Biochemist: The target is a cupin domain-containing protein from Ruegeria haliotis: MKQPQKLNPNGPAGALESITVVDPATVTDGKAVETGASYMGDDGDSLLVGIWDCTPYAEVFMAEAEGYPADEFCQVLQGSVTLTAADGTAQTFSAGDSYVLNKGWCGEFRVNEPFRKYYVMAA

The starting nanobody is: QVQLVESGGGLVQAGGSLRLACIASGRPVSTLTVAWFRQAPGKEREFVAAIRRGGGDTYYGESVKGRFTISRDNAKNTVYLQMNRLKPEDTAVYFCAATPGPGRHIRFSPLYDFWGQGTQVTVSS

Computed backbone of the complex, before any changes:
Amino acid sequence: MKQPQKLNPNGPAGALESITVVDPATVTDGKAVETGASYMGDDGDSLLVGIWDCTPYAEVFMAEAEGYPADEFCQVLQGSVTLTAADGTAQTFSAGDSYVLNKGWCGEFRVNEPFRKYYVMAA
Amino acid sequence: QVQLVESGGGLVQAGGSLRLACIASGRPVSTLTVAWFRQAPGKEREFVAAIRRGGGDTYYGESVKGRFTISRDNAKNTVYLQMNRLKPEDTAVYFCAATPGPGRHIRFSPLYDFWGQGTQVTVSS
Repeated sequence: MKQPQKLNPNGPAGALESITVVDPATVTDGKAVETGASYMGDDGDSLLVGIWDCTPYAEVFMAEAEGYPADEFCQVLQGSVTLTAADGTAQTFSAGDSYVLNKGWCGEFRVNEPFRKYYVMAA
Repeated sequence: QVQLVESGGGLVQAGGSLRLACIASGRPVSTLTVAWFRQAPGKEREFVAAIRRGGGDTYYGESVKGRFTISRDNAKNTVYLQMNRLKPEDTAVYFCAATPGPGRHIRFSPLYDFWGQGTQVTVSS
């Protein structure tokens, strides 16, 4: 039986580990240097829950490549990100904001400054 | 519709080698992120290795890093898992899985849309 697990904004024991989440094929600008921690997503879990920290970069999700791969809830902890839809509509989310991103979404995901979020992903 | 068929499993002594094949059909394997997962009796499914669509970056689980190699042959539409220095704890059913979307969070098995039937690997001491 799994017990309740506290999420810490600085990671388990105050640290985050180097990870590779971003698909290089989607990157259009900058270089994503990523750290994070996973709290759920192993052992047959239906949700992926974790913390993701990244340097400024941009990536594009396109219809011919299936768009965004899953439904995701995000709580921004630090920095900001701008999501620009295929029709050009842009929204910027900063520390304290939450947003959702749905499977199949097409547009640009642009990390403006050192960025950190909690995320919940369902596939 | 993508279909995946695994082959190459079997019985091998500790220290030995096996090569698993995952033959894809329905679309070019270079357009798929392909992973191997394994499941031993009474245990949860475990990530083994993955190769991303397109450029083919590779990733490995900690328990197999340095011993297993994932590779892709586009001409045969096949992904291979070369397993060296096998241990009894590598005994499991090995599953090939694939997704056509961006290869994000490649260790999270629910992100994979297509799964093979699995092939048994048994490592005797």

All structures and changes in binding here are predictions, not measurements.

What does the binder swap P102N/D113T do?

Structural biologist: In CDR3, P102 rests against target T26, F61 and P69, while D113 grazes target K103. Predicted binding is far weaker, with no reliable pose. Lost proline packing may contribute, but the two swaps are confounded.

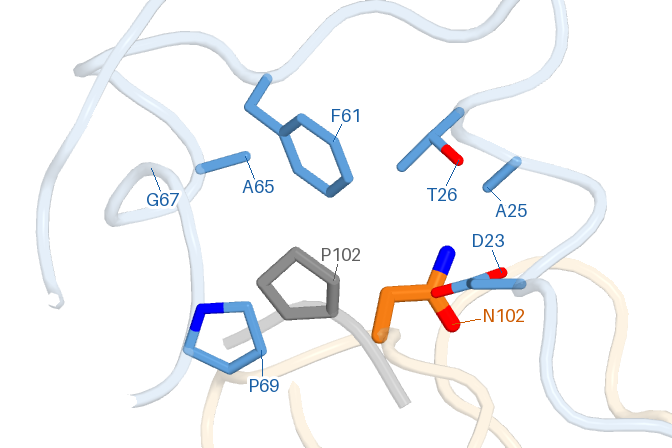
P102N overlaid on the earlier pose near target T26, F61 and P69, with the old side chain gray, the new orange and target residues blue. Throughout, dashed lines are the polar contacts of just the one model drawn; the text goes by what most predictions agree on, which may be fewer bonds.

Biochemist: And P102S alone?

Structural biologist: It replaces the same ring against target F61 and P69. The predicted loss is large, again without a dependable pose. Proline's nonpolar surface or rigidity probably matters.

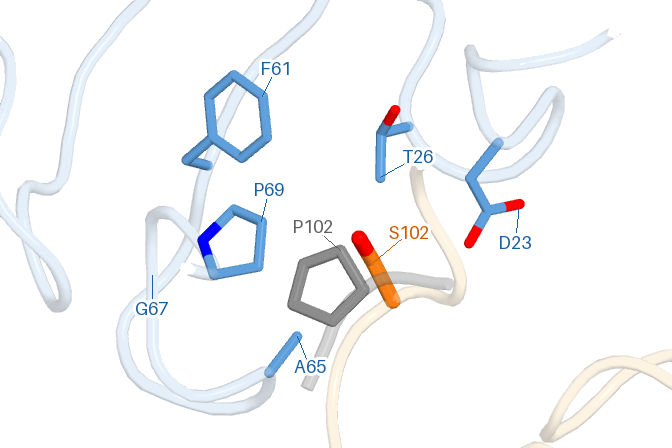
P102S near target T26, F61 and P69.

Biochemist: What about G54Y in CDR2?

Structural biologist: G54 has no consistent target contact. This design is predicted to bind better and becomes the template for further swaps. The tyrosine meets A25 on a target helix, plausibly burying extra surface.

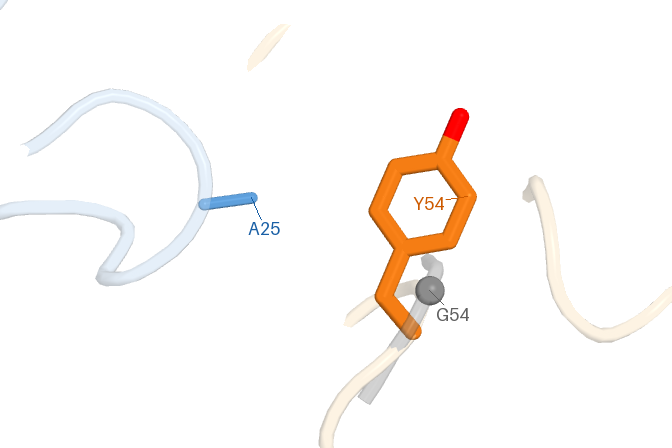
G54Y beside target A25.

Biochemist: How does G101V fare?

Structural biologist: This CDR3 glycine skims target A65 and E66. The modelled interface deteriorates sharply, leaving no trustworthy pose. A branched side chain may not suit the loop's shape.

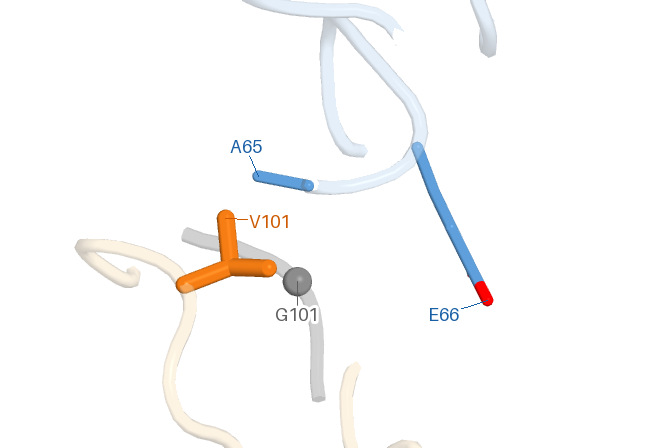
G101V near target A65 and E66.

Biochemist: And G103A, in the same loop?

Structural biologist: G103 hydrogen-bonds to target D23 through its backbone. The modelled interaction gets stronger, so alanine joins the template. The bond persists and binder R52 gains a salt bridge to D23, though binder P100 eases off target E66. The methyl group may steady the loop.

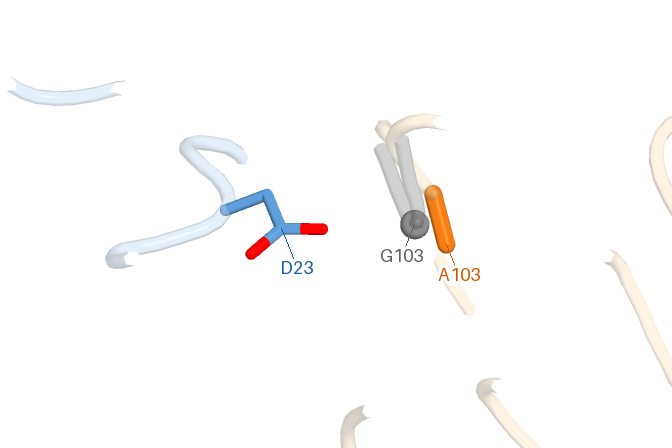
G103A beside target D23.

Biochemist: What happens with R52E?

Structural biologist: Besides that bridge, this CDR2 arginine contacts target P24 and hydrogen-bonds to the backbone of target V21 and V22. The design is predicted to bind far worse. Glutamate loses those bonds and probably repels D23, outweighing a new salt bridge from binder D113 to target K103.

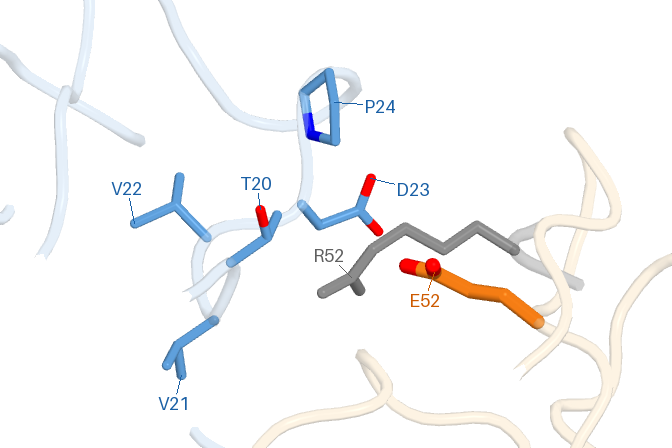
R52E near target V21, V22, D23 and P24.

Biochemist: What about H105L/F108I in CDR3?

Structural biologist: H105 nestles against target V21, L48, Y119 and M121, and F108 against target G41, L47 and L48. There is a large predicted loss, and the pose is uncertain. This largely hydrophobic patch may prefer flat rings, though either swap could be responsible.

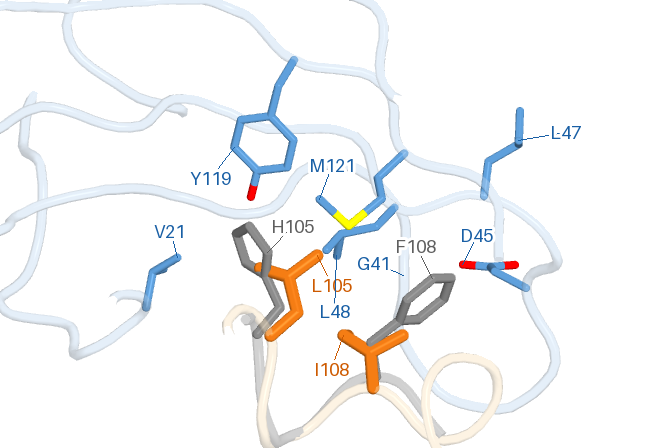
H105L/F108I overlaid on the earlier pose near target L47, L48, Y119 and M121.

Biochemist: And R104Y?

Structural biologist: R104 in CDR3 lies along target V21, F61, Y68 and P69, and forms a salt bridge with target E59, close to the target's positive K117. Predicted binding is much weaker, with no settled pose. Tyrosine cannot supply that bridge, which may be why.

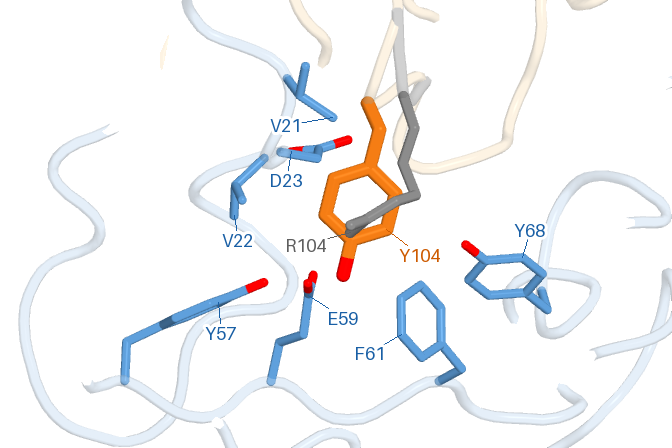
R104Y overlaid on the earlier pose near target E59, F61 and Y68.

Biochemist: What does L111I do?

Structural biologist: L111 in CDR3 touches target M121 and A123. Predicted binding is about the same, and the template keeps leucine. Isoleucine only brushes A123, suggesting that close packing here matters little.

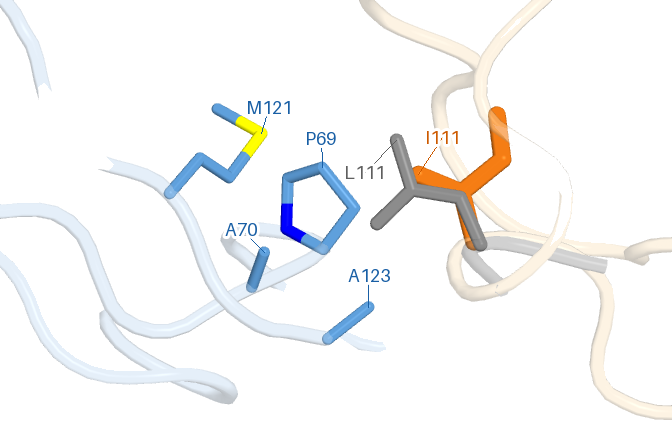
L111I near target M121 and A123.

Biochemist: How about F108V?

Structural biologist: The ring covers target G41, L47 and L48. The modelled interaction gets much weaker. Valine reaches only L48, and a new hydrogen bond from binder S109 to target D43 apparently cannot offset the lost coverage.

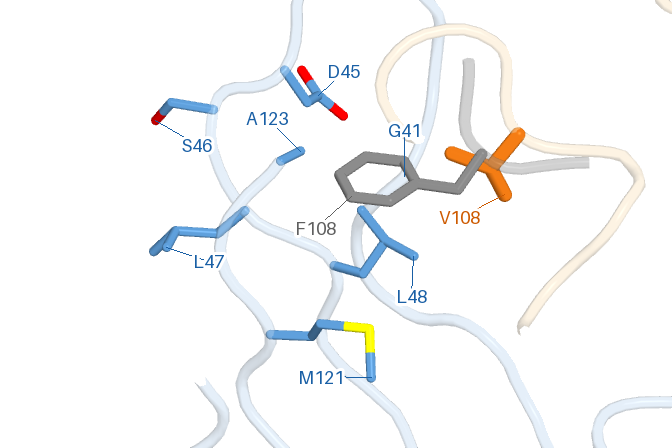
F108V near target G41, L47 and L48.

Biochemist: And F108N?

Structural biologist: Replacing the same ring on that patch brings a large predicted loss. Asparagine also retains only target L48, and is probably too small and polar. Binder R27 gains a salt bridge to target E66, but binder Y54 and R104 lose their contacts with target A25 and F61, respectively.

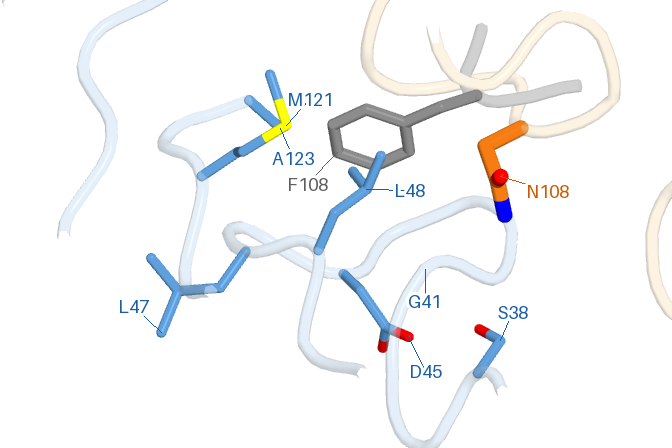
F108N near target G41, L47 and L48.

Biochemist: What comes of G101N/R104F?

Structural biologist: G101 lightly touches target D23, A65 and E66, while R104 pairs with target E59 amid its packing contacts. The modelled interface deteriorates greatly. N101 meets target P69, and F104 keeps arginine's packing partners and adds target M121, but lacks the bridge. That suggests the charge matters, though the glycine swap may also hurt.

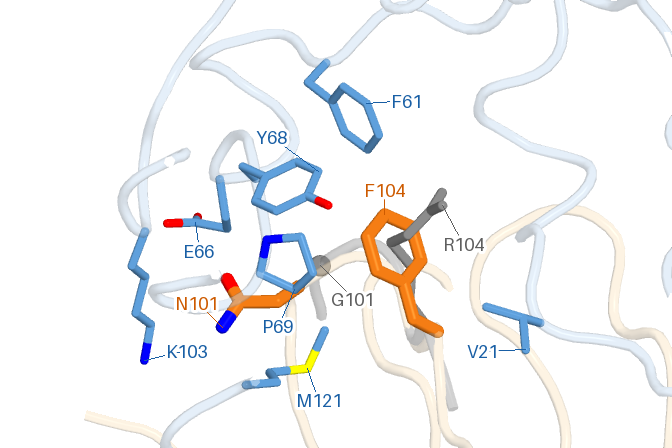
G101N/R104F near target F61, Y68, P69 and M121.

Biochemist: What about A103I?

Structural biologist: A103 makes the backbone hydrogen bond to target D23. This design is predicted to bind worse. Isoleucine loses the bond and merely grazes target V21 and D23, while binder R52, Y59 and R104 each lose some packing. Its bulk probably shifts the fit.

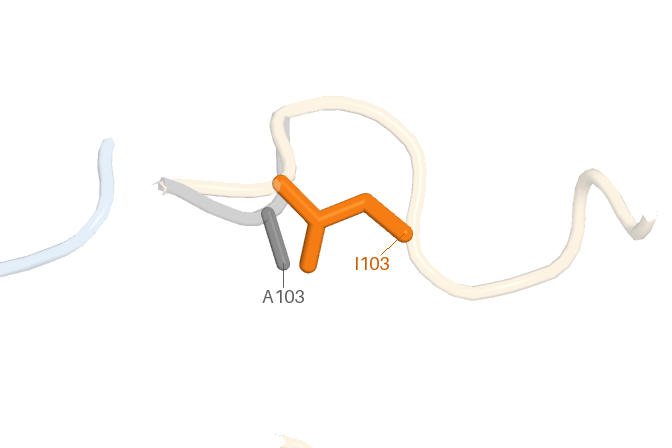
A103I in the binder.

Biochemist: And P100A/D113K?

Structural biologist: These CDR3 residues make only glancing contacts, P100 with target E66 and D113 with target K103. Predicted binding is stronger, and both swaps enter the template. K113 forms a salt bridge with E66, A100 has no consistent contact, and binder R52 loses its bridge to target D23. The new charge pair is a plausible cause, but neither swap is tested alone.

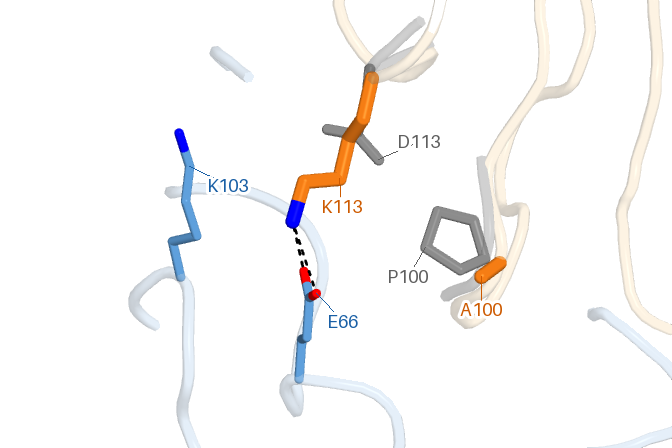
P100A/D113K near target E66 and K103.

Biochemist: How does S109A fare?

Structural biologist: S109 in CDR3 has no lasting target contact. The modelled interaction is essentially unchanged, so serine stays. Alanine makes no steady contact either, which probably explains the tolerance.

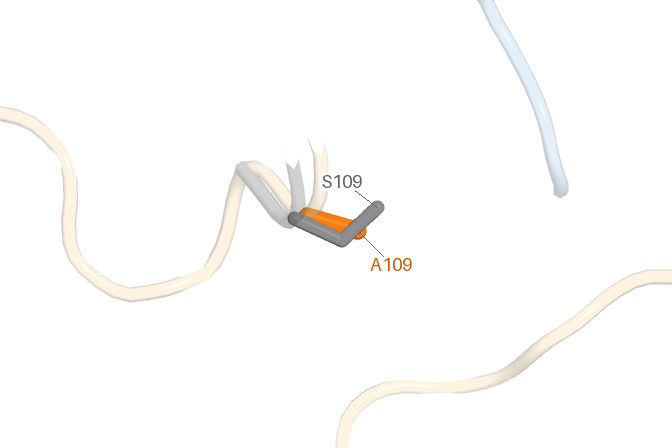
S109A in the binder.

Biochemist: And G101M?

Structural biologist: G101 now skims target D23 and A65. Predicted binding is weaker. Methionine lies against target E66 and P69, and binder R52 regains its bridge, but binder A103 loses its backbone bond to D23. A side chain here may distort the loop, consistent with the valine and asparagine designs.

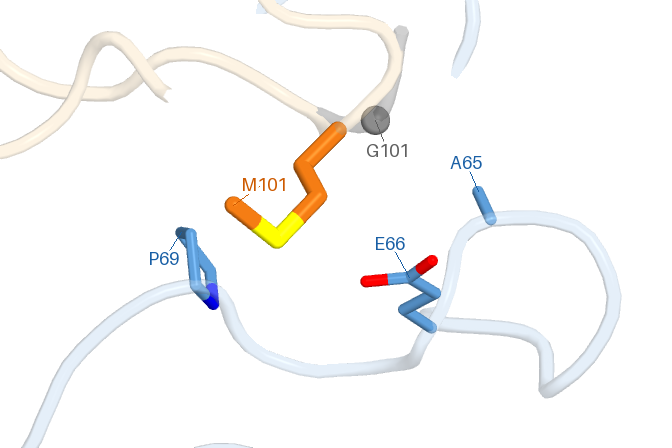
G101M near target A65, E66 and P69.

Biochemist: Which design comes out best overall?

Structural biologist: The one carrying G54Y/P100A/G103A/D113K, which has a confidently modelled interface and is predicted to bind far better than the start: QVQLVESGGGLVQAGGSLRLACIASGRPVSTLTVAWFRQAPGKEREFVAAIRRYGGDTYYGESVKGRFTISRDNAKNTVYLQMNRLKPEDTAVYFCAATAGPARHIRFSPLYKFWGQGTQVTVSS

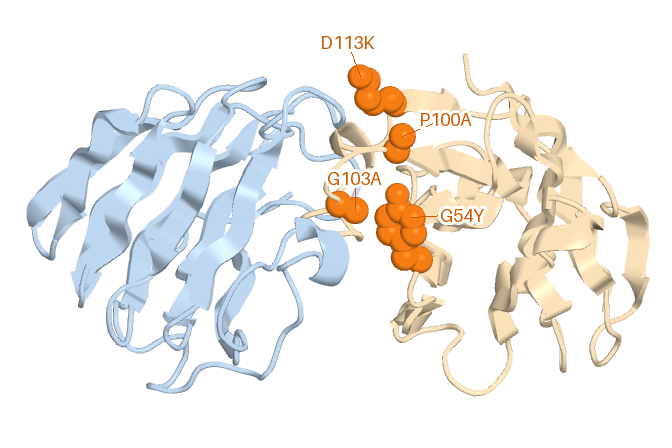
The final complex, with the target pale blue, the binder pale orange and side chains that differ from the start as orange spheres.

Biochemist: So what does this target want from a binder?

Structural biologist: The predictions favor positive side chains facing its acidic residues: binder R52 and R53 at target D23, binder R104 at target E59, and probably binder K113 at target E66. They also favor rings on its nonpolar surfaces: binder P102 on target T26 and F61, binder Y54 on target A25, and binder F108 and H105 around target L48, although the histidine is never swapped alone.

Within CDR3, glycine suits position 101 and alanine suits 103, while 109 and 111 tolerate conservative swaps. The changes to avoid in the binder are a negative charge at 52, an aromatic in place of R104, bulk at 101 or 103, and small or polar replacements for P102 and F108.